# Editing a minibinder against a TIGR03757 family protein

The target was a TIGR03757 family integrating conjugative element protein from Pasteurellaceae.

Target sequence: MKIQHQHSQLSFQLIGLCVLGAMPYAQATSPIENTQVIAYSITAYPIKGAHLADESHYLDKVEMIENDISRHLGTSLESAEKQAKEWLNSPRWKQIESQLAEAYQGVVSGWKNGVMKVPAVAFISSDNTKTEIVYGTSDVEQAIRLYQNVHKGKK

Starting binder: MKLYKKLSKSQKKFVETFSPKEKKNFKVFVKLLDLKDDDKKAEKLLNLKLLSEPIIKNNFRIV

Modelled complex:
Amino acid sequence: MKIQHQHSQLSFQLIGLCVLGAMPYAQATSPIENTQVIAYSITAYPIKGAHLADESHYLDKVEMIENDISRHLGTSLESAEKQAKEWLNSPRWKQIESQLAEAYQGVVSGWKNGVMKVPAVAFISSDNTKTEIVYGTSDVEQAIRLYQNVHKGKK
Amino acid sequence: MKLYKKLSKSQKKFVETFSPKEKKNFKVFVKLLDLKDDDKKAEKLLNLKLLSEPIIKNNFRIV
Repeated sequence: MKIQHQHSQLSFQLIGLCVLGAMPYAQATSPIENTQVIAYSITAYPIKGAHLADESHYLDKVEMIENDISRHLGTSLESAEKQAKEWLNSPRWKQIESQLAEAYQGVVSGWKNGVMKVPAVAFISSDNTKTEIVYGTSDVEQAIRLYQNVHKGKK
Repeated sequence: MKLYKKLSKSQKKFVETFSPKEKKNFKVFVKLLDLKDDDKKAEKLLNLKLLSEPIIKNNFRIV
């Protein structure tokens, strides 16, 4: 798949005249046409430029949330079952449940896309036939620059 | 436990590979979910956990 992203938004944009709120392609687009950008990291390596990615996942969130649950409940529920039931019906638990489901899905996403280590930024073609991964950075802008360098898209 | 009985044979077989500590933690987690009033959400969350668990243990490394 060749890089068609170079139909240079720059030159076409002639930007001195653009209405700022009316440049949807500049706002909605990473500079990588037909490519999904997904960042994977852990909380110790914050994802920089996350707004440039379609998804961002912290893969240590599962452990963090599950540890919080275990600390709240301990290893025995017998003495605290009524209190646990009240907690499970609370607004706080509904938030935890949603965050945990999302955290699990982030892990599955990494597996589906072949991510073997973090930090990583995956570049997935829209037809899902090609996945390329930049390892060693959680800076999405840097990862995009590296990806584009490999895909010079030169004529 | 109600949700444990709903696991597939392959899921139960996978849980049997857990260490003793992991089995205790898993039983506590399932008990917690059995206490929920929304069985559908509890079942979904348990399935997601069992799908993600081997991935977490075996596939990701910090670079």

Every structure and effect described here came from computational prediction, and none was measured.

## Lys49Arg

Lys49, in binder helix 4, formed a salt bridge with target Glu66 and lay against target Tyr104. Arginine was predicted to impair binding, so the starting binder remained the parent sequence, the best design so far and the basis of the next mutant. Both contacts survived, but binder Leu45 and Ser52 lost target Tyr104 and Val107, respectively, suggesting that the bulkier group disturbed its neighbours.

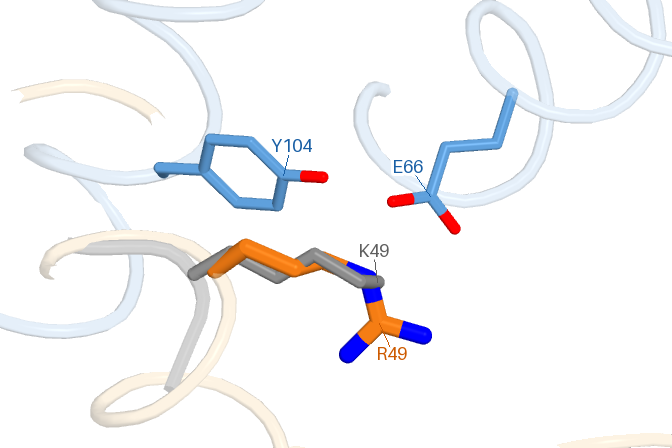
Lys49Arg near target Glu66 and Tyr104, with the old binder overlaid on the new pose, the old side chain gray, the new orange and target residues blue. In every panel, a dashed line is a polar contact in that particular model; the discussion ignores those that don't recur across predictions.

## Ile55Pro

In helix 4, binder Ile55 touched target Val107, Val108 and Trp111. Proline left predicted binding about the same and was not kept. It made no stable contact, but binder Pro54 now met target Trp111, perhaps compensating.

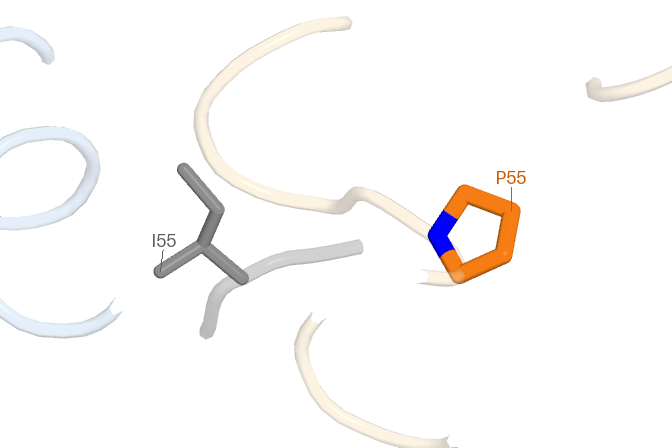
Ile55Pro, with the old binder overlaid on the new pose.

## Leu45Asn

Binder Leu45, also in helix 4, rested against target Leu100, Ala101 and Tyr104. Asparagine was predicted to diminish binding greatly and was discarded. The mutant could not be placed reliably, probably because a polar amide suited this hydrophobic patch poorly.

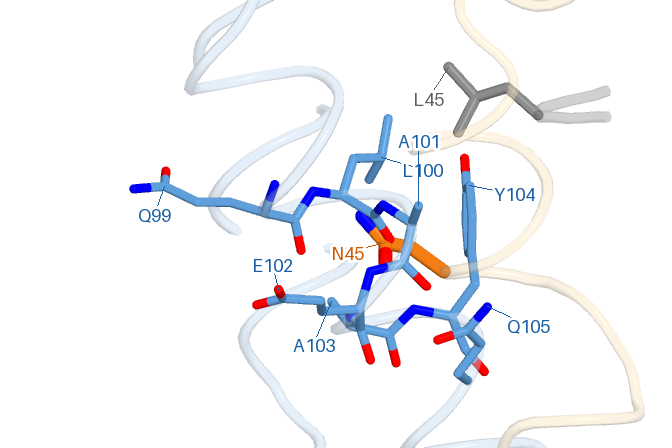
Leu45Asn overlaid on the earlier pose, beside target residues Gln99 through Gln105.

## Leu45Ile and Asn59Tyr

Binder Leu45 covered that same patch, while Asn59, in the binder's tail loop, grazed target Trp111, Val115 and Met116. Together the edits hardly changed predicted binding, and neither was retained. Ile45 touched only target Glu97, Tyr59 met target Trp111, and the tail lost its backbone hydrogen bonds to target Val118. Gains and losses may have cancelled.

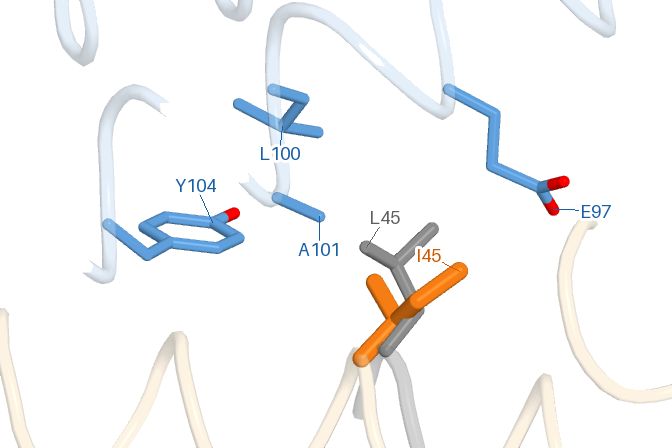
Leu45Ile with target Glu97, Leu100, Ala101 and Tyr104.

## Asp37His

Asp37, in a binder loop, only brushed target Lys85 and Asn89. Predicted binding was essentially unchanged with histidine, and the parent sequence stood. His37 found no lasting partner, suggesting a peripheral position.

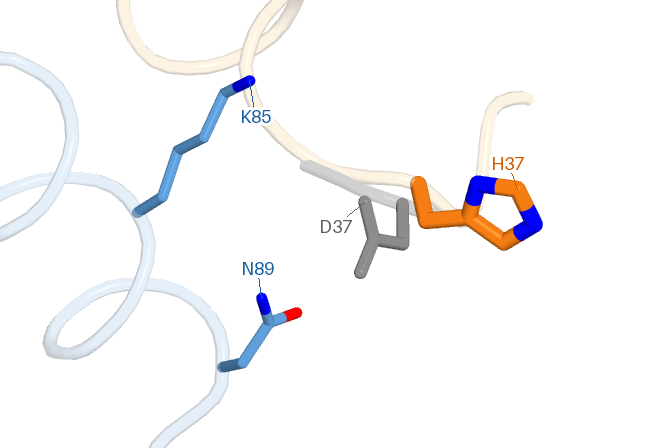
Asp37His near target Lys85 and Asn89.

## Phe29Ile

Phe29, in binder helix 3, leaned on target Leu100. Isoleucine was predicted to improve binding and entered the parent sequence. It touched target Ile69 instead, while binder Asn25, Val28 and Leu35 gained target Glu66, Ser70 and Lys85, respectively. The smaller hydrophobic side chain probably let the helix settle closer.

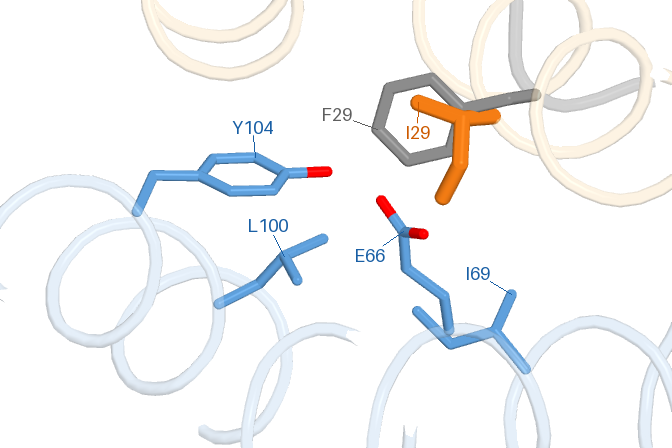
Phe29Ile among target Glu66, Ile69, Leu100 and Tyr104.

## Val28Leu

Binder Val28, in helix 3, contacted target Ser70 and Leu77. The leucine mutant was predicted to impair binding and was dropped. Leu28 kept both partners, but binder Asn25 exchanged its hydrogen bonds to target Asn67 and Ser70 for bonding to target Glu66. The longer side chain may have nudged the helix.

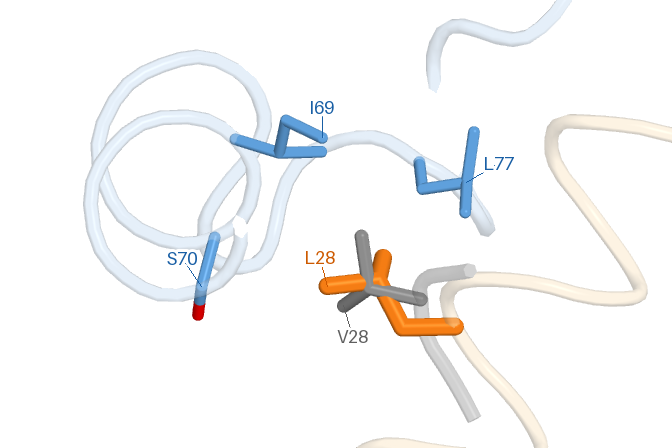
Val28Leu with target Ile69, Ser70 and Leu77.

## Leu35Asn

At the end of helix 3, binder Leu35 lay against target Glu81, Lys85 and Leu88. Asparagine was predicted to diminish binding, so leucine stayed. Only the Lys85 contact remained, presumably because a short polar group could not cover the target's leucine and the carbon stems of its charged neighbours.

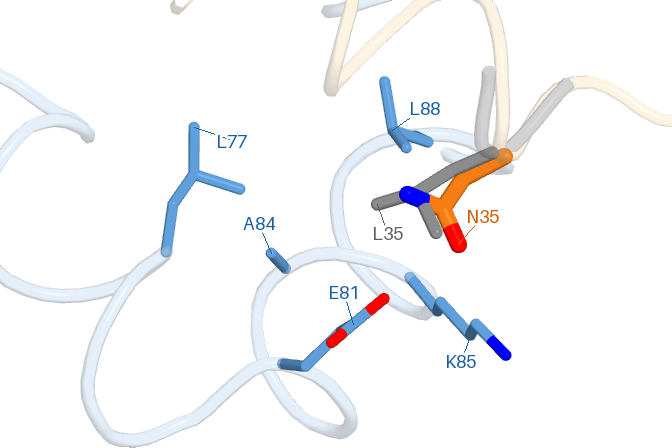
Leu35Asn beside target Glu81, Lys85 and Leu88.

## Phe60Ser

Phe60, in the binder's tail, nestled among target Leu59, Val107, Gly110 and Val115. Serine, predicted to impair binding, was rejected. It held no persistent contact, and binder Arg61 lost its backbone hydrogen bond to target Met116. The ring apparently helped anchor the tail.

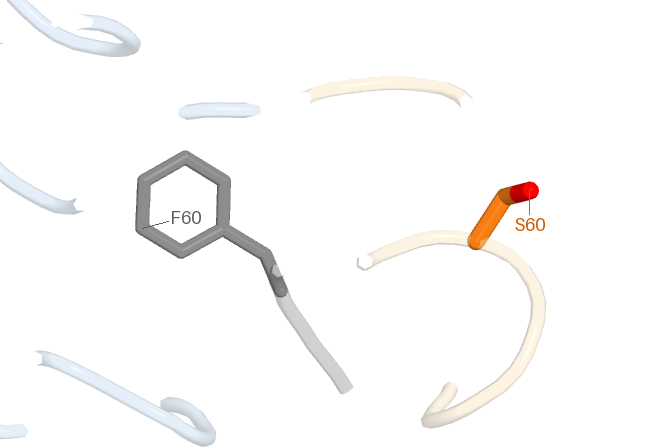
Phe60Ser, with the old binder overlaid on the new pose.

## Ile29Asn and Val63Leu

Binder Ile29 touched target Ile69, and the binder's terminal Val63 skimmed target Tyr45, Val118 and Pro119. The pair was predicted to impair binding severely and was discarded. No dependable pose emerged. Losing hydrophobic character at position 29 was a plausible cause, but neither edit was tested alone.

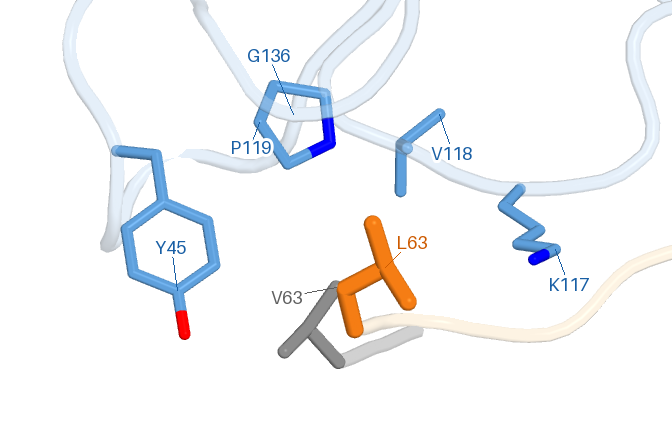
Val63Leu near target Tyr45, Lys117, Val118 and Pro119.

## Ser52Ala

Binder Ser52, in helix 4, sat against target Tyr104 and Val107. Alanine was predicted to boost binding and was carried forward. Its partners were the same, so the benefit may have come from no longer burying a hydroxyl against a largely nonpolar surface.

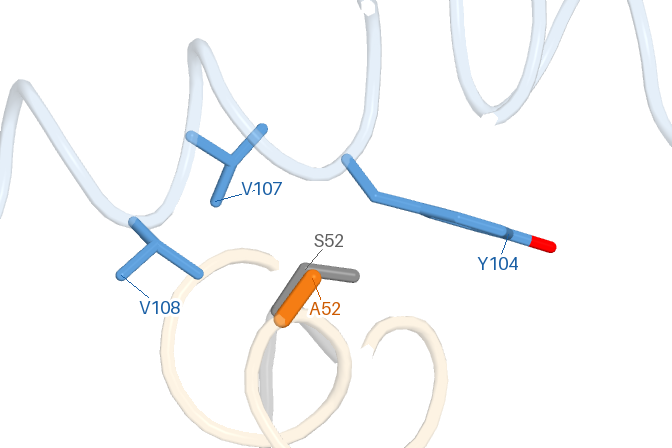
Ser52Ala with target Tyr104, Val107 and Val108.

## Ile29Ala and Ile55Leu

Binder Ile29 now only grazed target Ile69 and Leu100, while binder Ile55 contacted target Val107, Val108 and Trp111. These edits were predicted to diminish binding sharply, and both were dropped. The pose was too uncertain to assign contacts. The earlier tolerance of proline at position 55 pointed toward lost bulk at 29, although leucine could also have contributed.

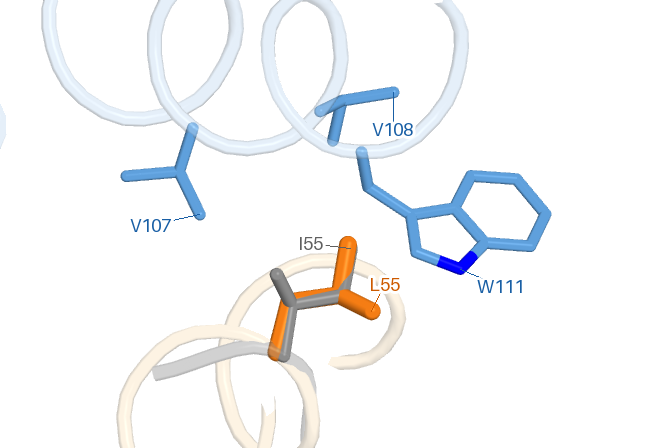
Ile55Leu beside target Val107, Val108 and Trp111.

## Lys49Gln

Binder Lys49 still paired with target Glu66 and rested on target Tyr104. Glutamine was predicted to impair binding greatly, so lysine remained. Gln49 kept the Tyr104 contact but replaced the salt bridge with a neutral hydrogen bond. Taken with the arginine mutant, this suggested that both lysine's charge and its slim shape mattered.

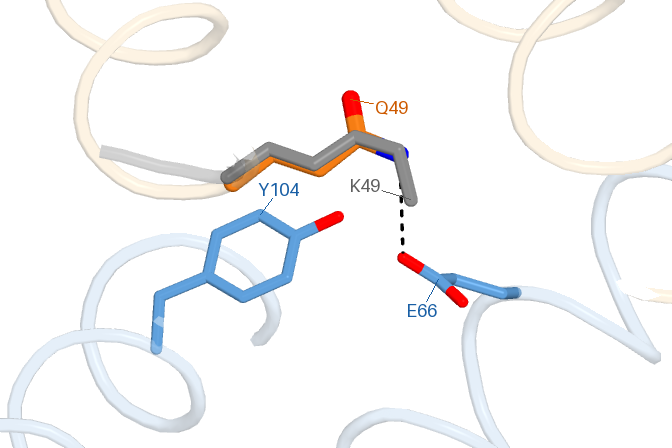
Lys49Gln with target Glu66 and Tyr104.

## Lys21Gln

Early in helix 3, binder Lys21 formed a salt bridge with target Glu63. The edit was predicted to improve binding and joined the parent sequence. Gln21 lay against target Asn67, while binder Lys24 and Val63 gained contact with target Ser70 and Val118, respectively. Closer packing may have outweighed the lost charge pair.

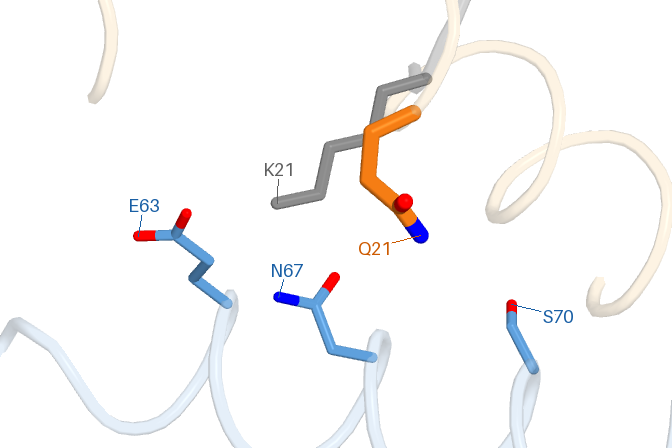
Lys21Gln near target Glu63, Asn67 and Ser70.

## Leu45Phe and Asn59His

Binder Leu45 touched target Ala101 and Tyr104, and binder Asn59 lightly brushed target Trp111, Val115 and Met116. In combination, the edits were predicted to boost binding, and both were kept. Phe45 spanned target Glu97, Leu100, Ala101 and Tyr104. His59 contacted target Trp111 and Met116 and hydrogen-bonded to the backbone of target Val115. Broader coverage at either site, or both, could have explained the gain.

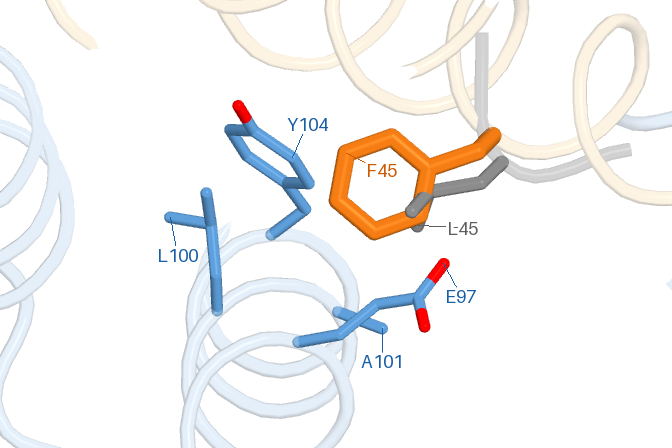
Leu45Phe among target Glu97, Leu100, Ala101 and Tyr104.

## Lys44Arg

Binder Lys44, in helix 4, had no consistent target partner. Arginine made little difference to predicted binding and was not adopted. It also lacked a partner, probably because this position lay outside the interface.

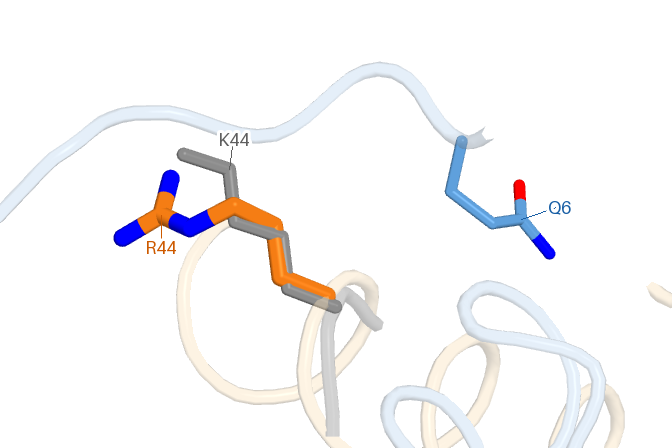
Lys44Arg with target Gln6.

## Arg61Trp

In the tail, binder Arg61 touched target Lys117 and formed backbone hydrogen bonds with target Met116 and Val118. With tryptophan, predicted binding stayed about level, leaving the parent sequence unchanged. All these contacts persisted, suggesting that the backbone mattered more here than the side chain.

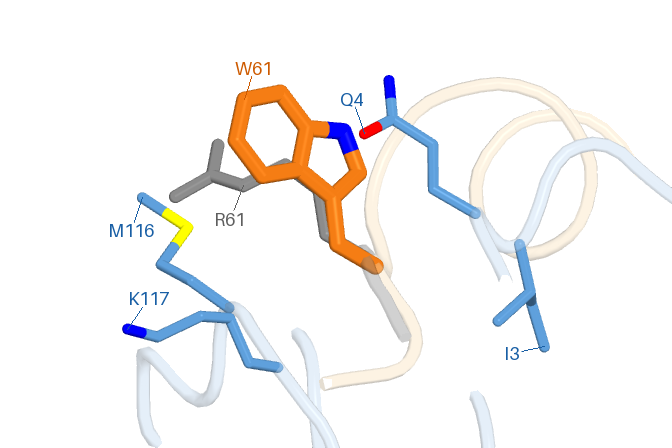
Arg61Trp near target Ile3, Gln4, Met116 and Lys117, with the old binder overlaid on the new pose.

## Leu35Ile

Binder Leu35 still contacted target Glu81, Lys85 and Leu88. Its isomer was predicted to diminish binding and was set aside. Ile35 kept the latter two partners but, like asparagine, lost Glu81. Leucine's reach therefore seemed to matter alongside its hydrophobicity.

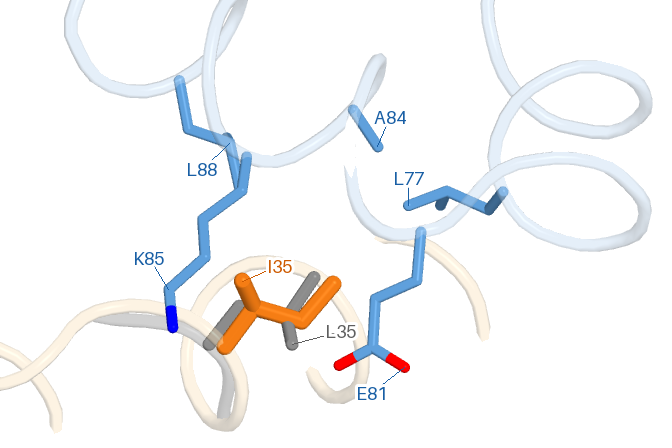
Leu35Ile beside target Glu81, Lys85 and Leu88.

## Asn25Arg

Binder Asn25, in helix 3, touched target Glu66 and hydrogen-bonded to target Asn67 and Ser70. Arginine was predicted to impair binding greatly and was rejected. It formed salt bridges with target Glu63 and Glu66 and still bonded to Asn67, but no longer to Ser70. Binder Gln21 and Lys24 also lost their contacts with those last two target residues. The long side chain probably disrupted a close fit that added charge pairs could not replace.

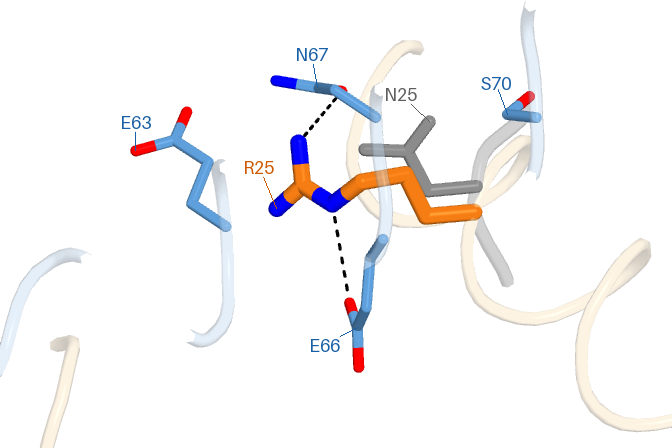
Asn25Arg among target Glu63, Glu66, Asn67 and Ser70.

## The final design

The best design carried Lys21Gln, Phe29Ile, Leu45Phe, Ser52Ala and Asn59His. Together these edits were predicted to improve binding greatly over the start, with a confidently modelled interface.

Final sequence: MKLYKKLSKSQKKFVETFSPQEKKNFKVIVKLLDLKDDDKKAEKFLNLKLLAEPIIKNHFRIV

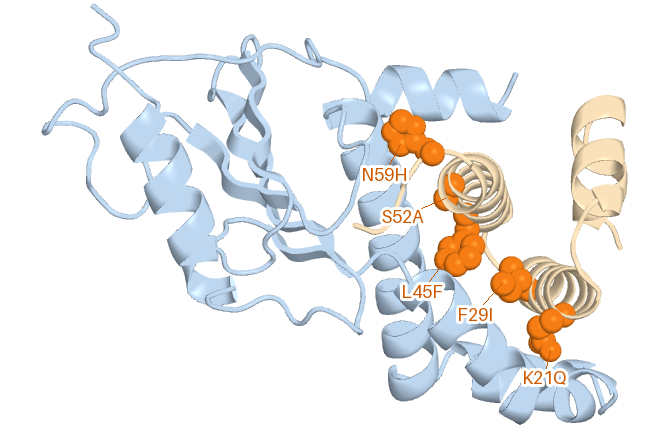
The final complex, with the target pale blue, the binder pale orange and the edited side chains as orange spheres.

## What this target wanted from a binder

The predictions favored two binder helices and an anchored tail. In helix 3, they preferred neutral amides at 21 and 25 beside target Asn67, compact hydrophobic residues at 28 and 29, and leucine at 35. Binder Leu32, never edited, added contacts with target Leu77, Leu88 and Trp93.

In helix 4, they favored a hydrophobic residue at 45 and alanine at 52, both against target Tyr104, with lysine at 49 pairing with target Glu66. Phenylalanine at 45 fared best, though it was tested only with histidine at 59. In the tail, they favored phenylalanine at 60, apparently supporting backbone pairing with the target. Binder positions 37, 44, 55 and 61 tolerated the single edits tried.

The changes to avoid, by these predictions, were small polar residues at binder positions 35, 45 and 60, longer side chains at 25 and 28, isoleucine at 35, and altering the charge or shape of Lys49. Extra salt bridges did not ensure better predicted binding when neighbouring contacts were lost.